# Shaping a minibinder for cellular retinoic acid-binding protein 1

The starting design is a 64-residue, three-helix minibinder that rests against a helix and nearby loops of its target, cellular retinoic acid-binding protein 1 from Parachela. Every structure and binding outcome here comes from computation, not experiment.

Target sequence: MADITGTYKLTSSEHFDDYLKAVGVNFILRKLATTVESATVEITKNGEEYTIKTTTAVKSAEIKFKLGEPFTEHTMDGRDVETTFTLEGNLLKQVQHDIKGGFDSFSDREFNGDELITTMRCKDAVAVRKYKKE

Starting design: MSEEEQERMLRKLIEDARELLEEYEGNEEDEELAERLVELGREVIRIAKEAGNYKKAREFFSEI

Modelled complex:
Amino acid sequence: MADITGTYKLTSSEHFDDYLKAVGVNFILRKLATTVESATVEITKNGEEYTIKTTTAVKSAEIKFKLGEPFTEHTMDGRDVETTFTLEGNLLKQVQHDIKGGFDSFSDREFNGDELITTMRCKDAVAVRKYKKE
Amino acid sequence: MSEEEQERMLRKLIEDARELLEEYEGNEEDEELAERLVELGREVIRIAKEAGNYKKAREFFSEI
């Protein structure tokens, strides 16, 4: 399995407002989140447990998980979902299932050397956010 | 602008933003209030970035 650990800084963001709208982020937070497109993603691993810490100007969140094991995630966008992560080569896949009957959402993270490309999907919205490893 | 001045500006700005948020929560369909809150929130982000300290800003944004 690829070593995905490291600290990654946002370098580009496309259609993130569309994704935030699709997952139900209110107007104010949506506009603030897209004002300064600065984000840091820090990924660490201890044994089989991964930690992903995401820090933006608006919010900071930390999740811990083991591959293939469902867990309850309180998302940065404010939802409580059942999340499963899987790692297929250099592609970390995240599936978020809204247990209250809302729409599922997906984030695929492709790790290519010093580049991380995250594709976030909900309904018809597709956001692409690219990061550079420090 | 000194780091201390930036911190004072940030605290004042967040205090103002909290007052506006309270007014907005009582009148959420008011588009002008929403836009004013967005503008003020953007200024909070700008000053927090200049001060190198986002912690207070994030605490405020968690209230929205």

The binder's Tyr24, Ala34, Glu35, Leu37, Val38 and Ile64 gather around the helical stretch from target Phe27 to Lys31. Binder Arg42 hydrogen-bonds to target Thr35, while binder Ile45 and Phe61 bridge target Leu32 and the loop holding target Ala57 and Val58. Binder Tyr54 and Arg58 also lie against that loop.

All mutations are in the binder. Each design is made from, and compared with, the reference: the best design so far, initially the starting one.

## 1. Positions 27 and 34

Asn27 lies in a loop with no steady target contact, and Ala34 rests on target Phe27. What follows from Asn27 to Asp and Ala34 to Ser?

Result: The pair is predicted to be very harmful, and the reference stays. No reliable bound arrangement emerges, so contacts cannot show whether the new charge or the new hydroxyl is responsible.

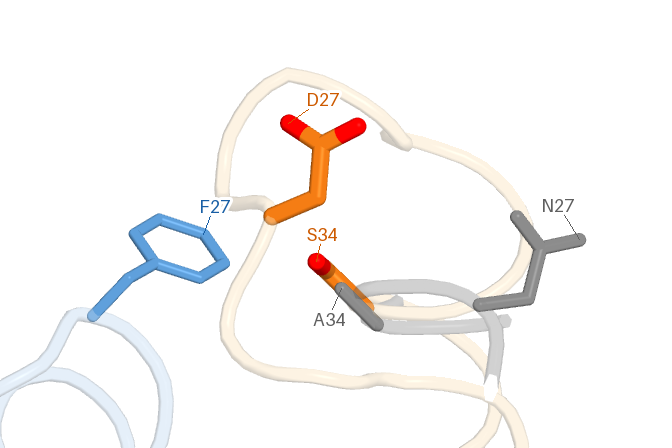
Ala34 to Ser and Asn27 to Asp are shown with target Phe27, with old side chains gray, new ones orange and target residues blue. Here and below, any dashes link polar atoms that lie close in one sampled model; the discussion ignores those that don't recur across predictions.

## 2. Positions 54 and 58

Tyr54 touches target Ala57. Arg58 hydrogen-bonds to the backbone of target Thr56 and lies along target Ala57 through Ser60. How do Tyr54 to Ile and Arg58 to Asn fare?

Result: This design is expected to be a weaker binder and is set aside. Ile54 only grazes target Thr56 and Ala57, while Asn58 meets target Val58 and Lys59, bonding to the latter's backbone. Binder Glu35 and Val38 lose target Phe27. The shorter side chains probably cover the loop less fully.

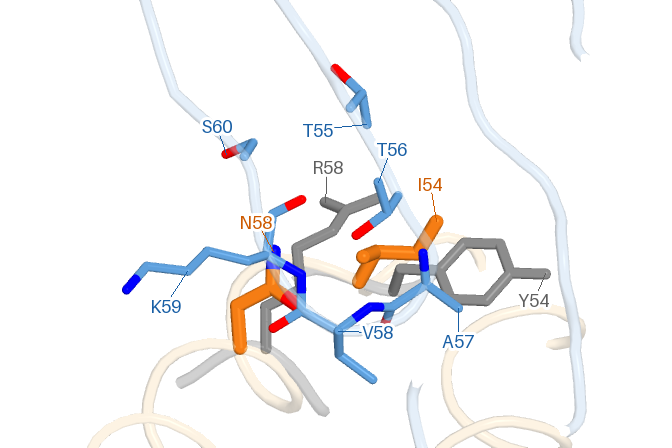
Arg58 to Asn and Tyr54 to Ile appear beside target Thr55 through Ser60.

## 3. Positions 42, 45, 58 and 61

Arg42 and Arg58 bond to target Thr35 and Thr56, respectively, and Ile45 and Phe61 share target Leu32. What happens with Arg42 to Thr, Ile45 to Met, Arg58 to Asn and Phe61 to Leu?

Result: The set is predicted to diminish binding greatly, and none of it is kept. The binder cannot be placed with confidence, perhaps because so many central contacts change together.

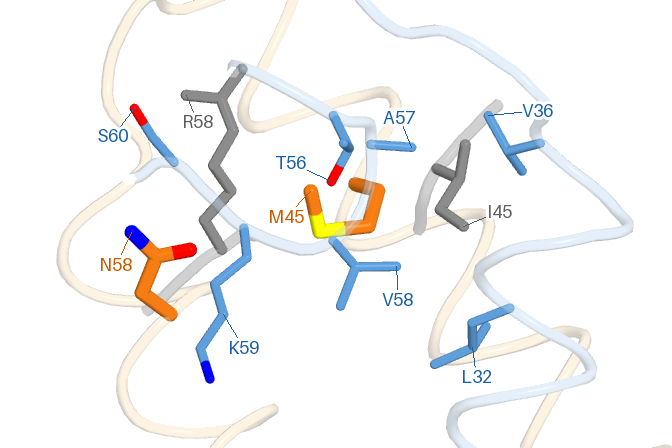
Arg58 to Asn and Ile45 to Met are drawn with target Leu32, Val36 and Thr56 through Ser60.

## 4. Positions 58 and 61

Arg58 follows the target loop from Thr56, and Phe61 sits against target Leu32 and Val58. What do Arg58 to His and Phe61 to Tyr do?

Result: They are predicted to be harmful and are dropped. His58 bonds to the backbones of target Thr56 and Lys59, and Tyr61 to that of target Leu29. Binder Ile45 and Lys49 gain contacts, though binder Glu35 loses target Phe27. These mostly richer contacts do not explain the outcome.

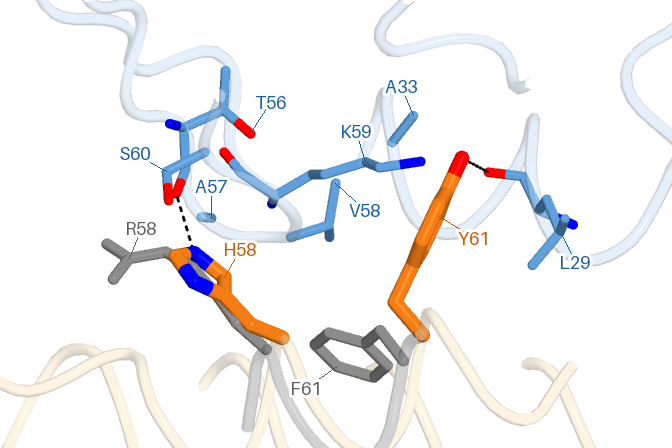
Arg58 to His and Phe61 to Tyr are shown with target Leu29, Ala33 and Thr56 through Ser60.

## 5. Positions 45 and 64

Ile45 nestles among target Leu32, Val36 and Ala57, while the terminal Ile64 covers target Ile28 and Leu29. How does a design with Ile45 to Tyr and Ile64 to Thr compare?

Result: It is expected to be a much weaker binder, so the reference holds. Its placement is uncertain. Tyrosine may fit the aliphatic patch poorly, and threonine offers less nonpolar surface.

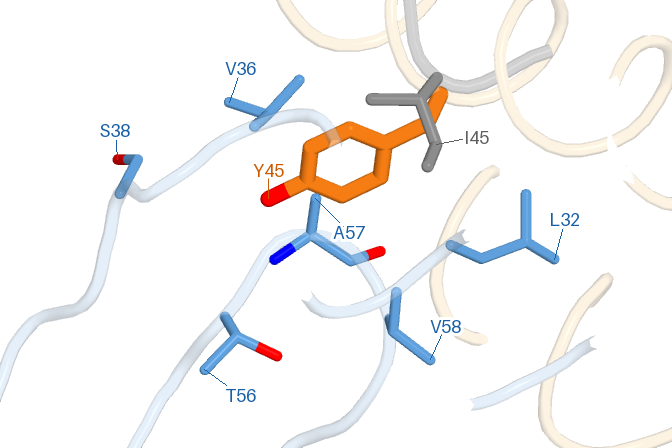
Ile45 to Tyr, laid onto the reference pose, appears near target Leu32, Val36 and Ala57.

## 6. Positions 24 and 58

Tyr24, in the first helix, leans on target Ile28, and Arg58 bonds to the backbone of target Thr56. What comes of Tyr24 to Lys and Arg58 to Leu?

Result: Predicted binding is sharply diminished, and both are discarded. No dependable complex forms in the prediction. Leucine's side chain cannot hydrogen-bond, and lysine brings charge toward a nonpolar partner, so either could contribute.

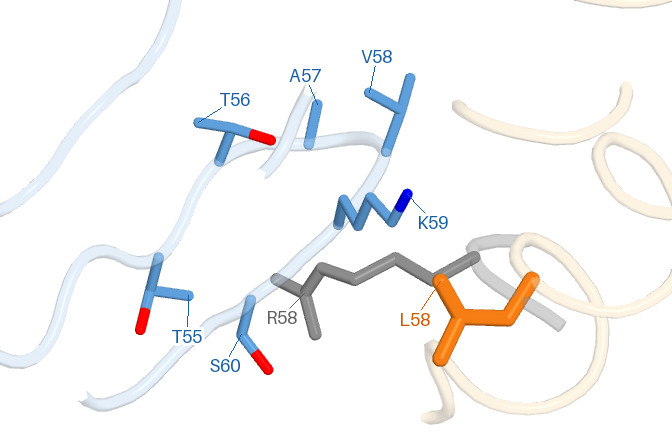
Arg58 to Leu is shown beside target Thr55 through Ser60.

## 7. Positions 24 and 35

Tyr24 contacts target Ile28, and Glu35, in the second helix, contacts target Phe27. What is the effect of Tyr24 to Asp and Glu35 to Pro?

Result: The pair is predicted to be very harmful and is not adopted. The binder finds no convincing position. Aspartate is a poor partner for isoleucine, and proline, lacking a backbone NH, may disturb the helix.

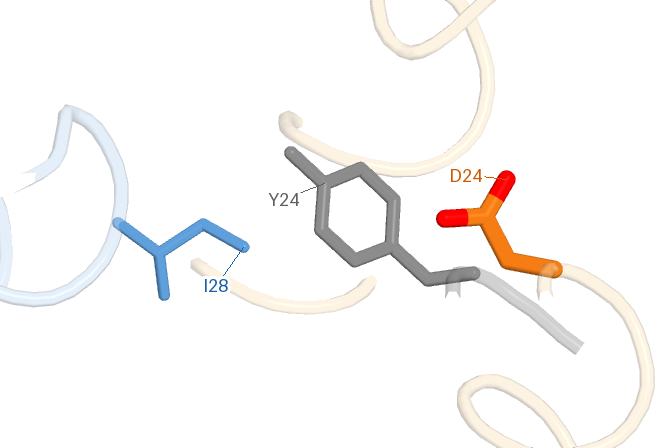
Tyr24 to Asp, overlaid on the reference pose, is drawn with target Ile28.

## 8. Positions 38 and 42

Val38 touches target Phe27, Ile28 and Lys31, and one turn along, Arg42 bonds to target Thr35. Where do Val38 to Ser and Arg42 to Ala lead?

Result: A far weaker binder is expected, leaving the reference in place. There are no trustworthy new contacts to read, but shrinking both side chains plausibly removes surface that meets the target helix.

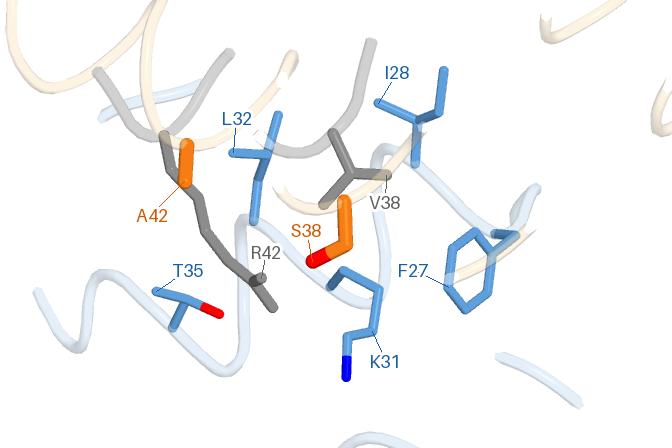
Val38 to Ser and Arg42 to Ala appear with target Phe27, Ile28, Lys31, Leu32 and Thr35.

## 9. Positions 42, 45, 58 and 61

Arg42 meets target Thr35, Arg58 meets the target loop, and Ile45 and Phe61 touch target Leu32. How do Arg42 to Leu, Ile45 to Leu, Arg58 to Gln and Phe61 to Trp fare?

Result: Together they are predicted to diminish binding greatly, and the design is dropped. Leu42 touches target Leu32 and Thr35, Gln58 keeps the bond to target Thr56, and Leu45 and Trp61 retain their predecessors' partners. Binder Glu35 loses target Phe27. Such similar contacts leave the large decline unexplained.

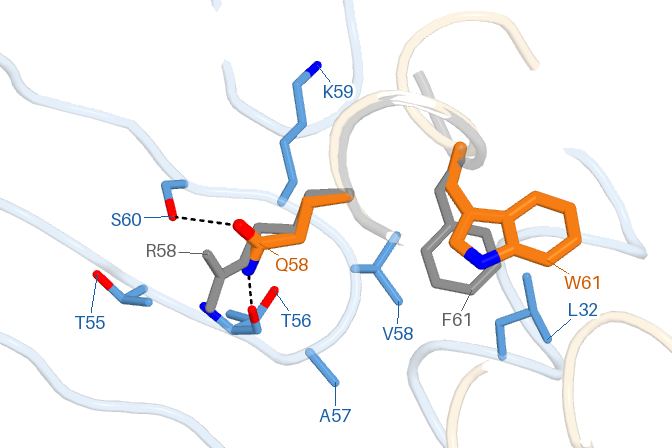
Arg58 to Gln and Phe61 to Trp are shown with target Leu32 and Thr55 through Ser60.

## 10. Positions 35, 37, 42 and 58

Glu35, Leu37, Arg42 and Arg58 contact target Phe27, Ile28, Thr35 and the Thr56 loop, respectively. What follows from Glu35 to Asp, Leu37 to Asn, Arg42 to Lys and Arg58 to Tyr?

Result: The set is predicted to be harmless, roughly matching the reference without replacing it. The binder sits differently: Asp35 and Lys42 have no steady partners, Asn37 meets target Phe27, and Tyr58 lies against target Leu29, Leu32 and Val58. This new aromatic packing may offset the losses.

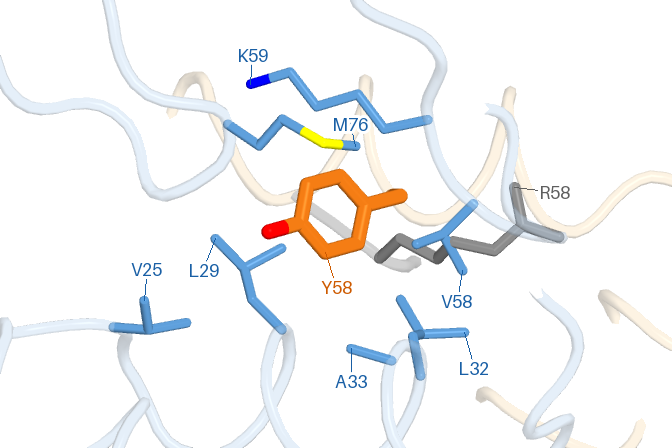
Arg58 to Tyr, with the old binder laid onto the new pose, appears near target Leu29, Leu32 and Val58.

## 11. Positions 35 and 37

Glu35 rests on target Phe27, and Leu37 on target Ile28. What happens with Glu35 to Leu and Leu37 to Gln?

Result: This design is expected to be a much weaker binder and is not kept. How it would dock is unclear. A polar residue at 37 may weaken the nonpolar contact, although design 10 tolerates one in a different pose.

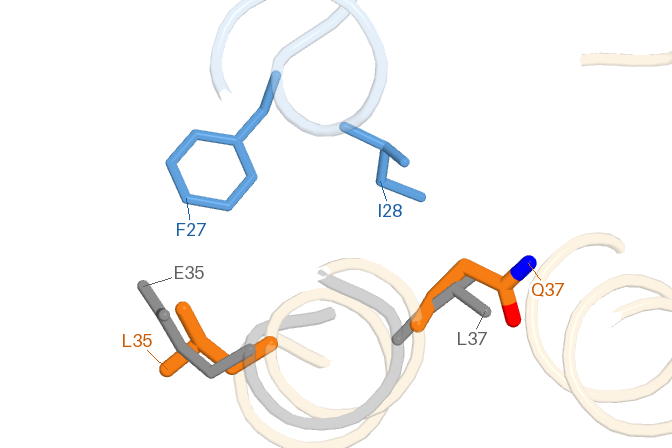
Leu37 to Gln and Glu35 to Leu are drawn with target Phe27 and Ile28.

## 12. Positions 42 and 45

Arg42 bonds to target Thr35, and Ile45 touches target Leu32, Val36 and Ala57. What do Arg42 to Gln and Ile45 to Tyr bring?

Result: They are predicted to be harmful, so the reference stands. Gln42 merely brushes target Lys31, Leu32 and Thr35. Tyr45 keeps target Val36 and Ala57 but loses Leu32, and binder Glu35 leaves target Phe27. Looser packing against the target helix is a likely cause.

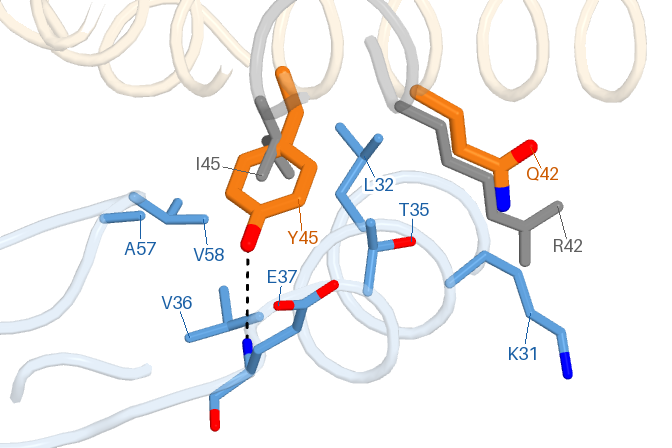
Ile45 to Tyr and Arg42 to Gln appear with target Lys31, Leu32, Thr35, Val36 and Ala57.

## 13. Positions 24, 38, 58 and 64

Tyr24, Val38 and Ile64 all touch target Ile28, while Arg58 lines the target loop. How do Tyr24 to Phe, Val38 to Gln, Arg58 to Ser and Ile64 to Asp turn out?

Result: Binding is predicted to diminish steeply, and all four are abandoned. No bound position is well defined. Polar groups at 38 and 64 probably suit the greasy surface around target Ile28 poorly, though neither mutation is tested alone.

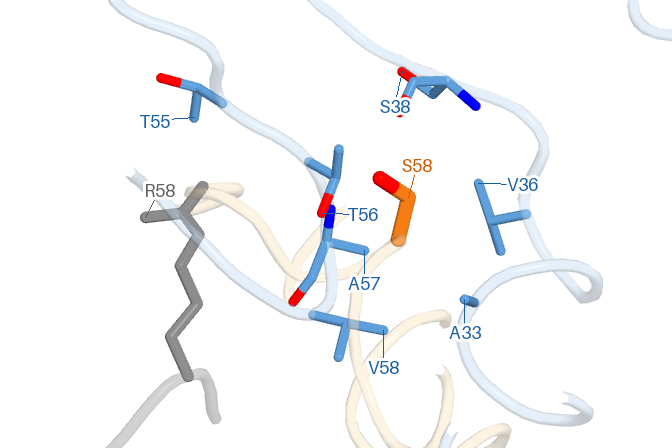
Arg58 to Ser, laid onto the reference pose, is shown with target residues including Thr55 through Val58.

## 14. Positions 24, 35, 41 and 61

Tyr24 meets target Ile28, and Glu35 meets target Phe27. Gly41 just reaches target Leu32, which Phe61 presses against. What comes of Tyr24 to Phe, Glu35 to Leu, Gly41 to Ala and Phe61 to Leu?

Result: The combination is predicted to be very harmful, and the starting design remains the reference. The complex is too uncertain to interpret. An added methyl at 41 might crowd target Leu32, or leucine might not fill the space of the ring at 61.

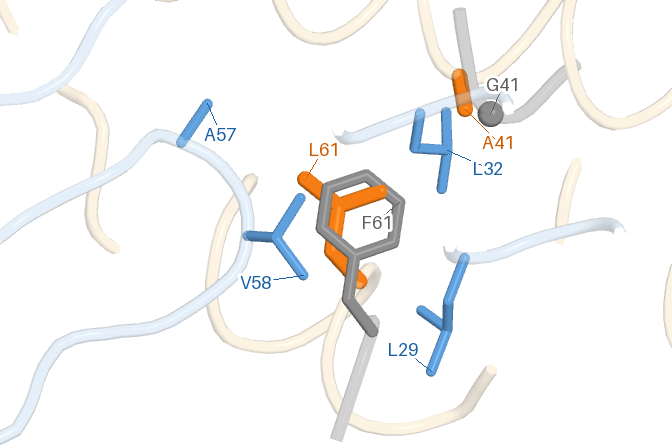
Phe61 to Leu and Gly41 to Ala are drawn with target Leu29, Leu32, Ala57 and Val58.

## 15. Positions 17, 34, 58 and 63

Ala17 and Glu63 have no steady target partners, Ala34 touches target Phe27, and Arg58 bonds to target Thr56. What follows from Ala17 to Gly, Ala34 to Ser, Arg58 to Gln and Glu63 to Gln?

Result: The set is predicted to boost binding, and all four mutations enter the new reference. Gln58 keeps the backbone bond to target Thr56, lies against target Val58 and Lys59, and adds a hydrogen bond to target Ser60. Ser34 skims target Phe27 and Ile28, Gly17 and Gln63 make no steady contact, and binder Glu35 loses target Phe27. The added bond may help, but Gln58 also occurs in design 9, without that bond, and Ser34 in design 1, so context seems to matter.

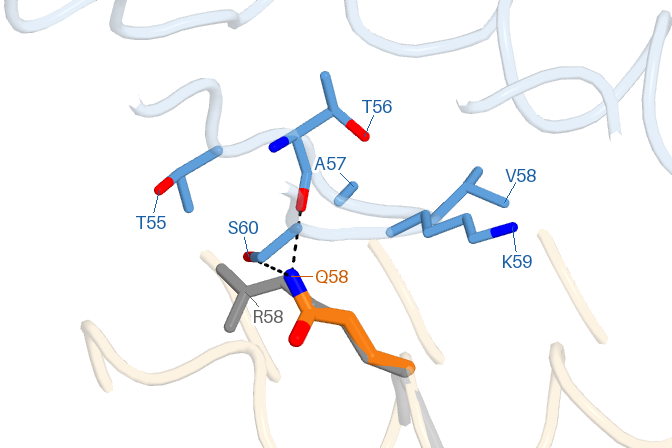
Arg58 to Gln is shown beside target Thr55 through Ser60.

## 16. Positions 42 and 51

Arg42 still bonds to target Thr35, while Ala51, later in the same helix, has no steady target contact. How do Arg42 to Leu and Ala51 to Ile compare with the new reference?

Result: This design is expected to be a stronger binder and becomes the reference. Leu42 gives up the hydrogen bond but fits against target Leu32 and Thr35, and Ile51 stays off the interface. Leucine plausibly extends the nonpolar patch, a benefit that other mutations may mask in design 9. An indirect contribution from Ile51 is also possible.

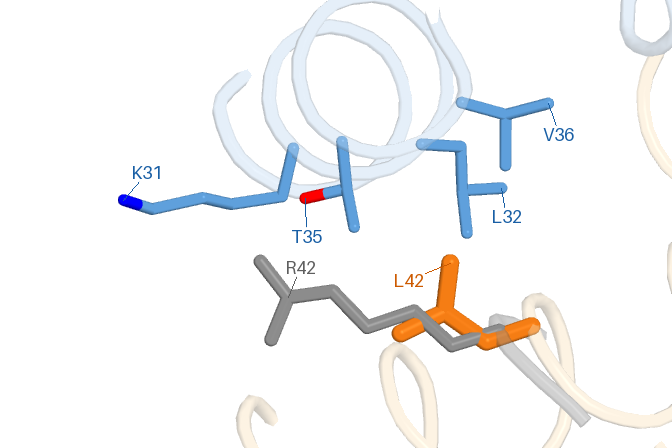
Arg42 to Leu appears with target Lys31, Leu32, Thr35 and Val36.

## 17. Positions 34 and 42

In this reference, Ser34 rests on target Phe27, and Leu42 on target Leu32 and Thr35. What is the effect of Ser34 to Asn and Leu42 to Ile?

Result: The pair is predicted to diminish binding, and neither is kept. Asn34 still meets target Phe27, but Ile42 touches only target Thr35. Branching closer to the backbone may keep isoleucine from reaching target Leu32.

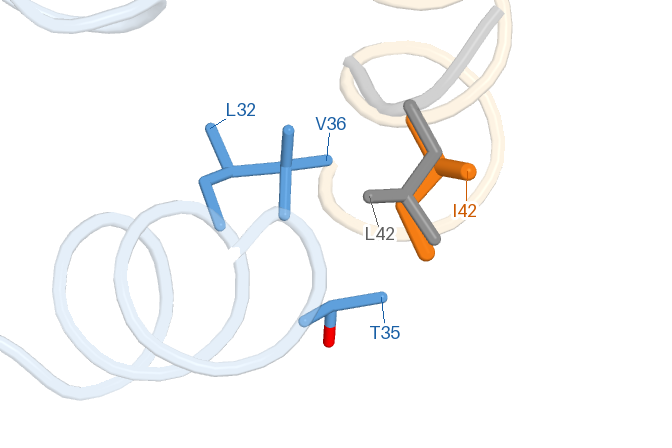
Leu42 to Ile is drawn with target Leu32, Thr35 and Val36.

## The resulting design

The best overall is design 16, expected to be a much stronger binder than the start. It carries Ala17 to Gly, Ala34 to Ser, Arg42 to Leu, Ala51 to Ile, Arg58 to Gln and Glu63 to Gln.

Final sequence: MSEEEQERMLRKLIEDGRELLEEYEGNEEDEELSERLVELGLEVIRIAKEIGNYKKAQEFFSQI

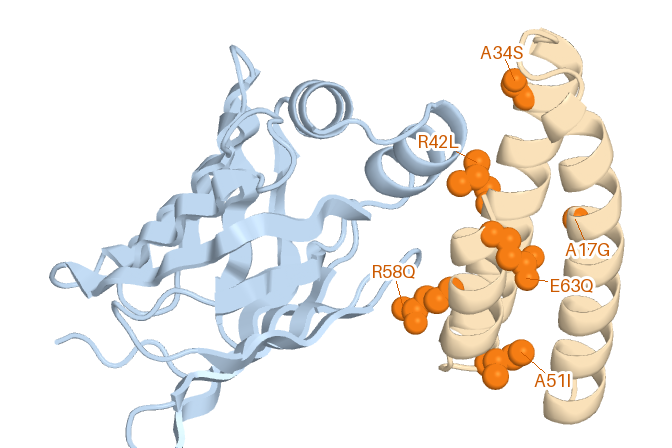
The whole final complex shows the target in pale blue and the binder in pale orange, with side chains that differ from the start as orange spheres.

## What this target wants from a binder

The predictions favor a largely nonpolar face against the target helix. Binder Tyr24, Leu37, Val38 and Ile64 surround target Ile28, and binder Leu42, Ile45 and Phe61 surround target Leu32. At the edges, they favor a small residue at binder position 34 beside target Phe27, tyrosine at 54 against target Ala57, and glutamine at 58, whose amide can bond to both the target Thr56 backbone and target Ser60.

In this pose, the predictions disfavor designs with charged residues at binder position 24, polar ones at 37, 38 or 64, proline in the second helix, or the tested replacements for Ile45 and Phe61, even conservative ones. Every design changes several residues, so these preferences are inferred from combinations. They suggest that side-chain shape and context matter more than simply adding contacts.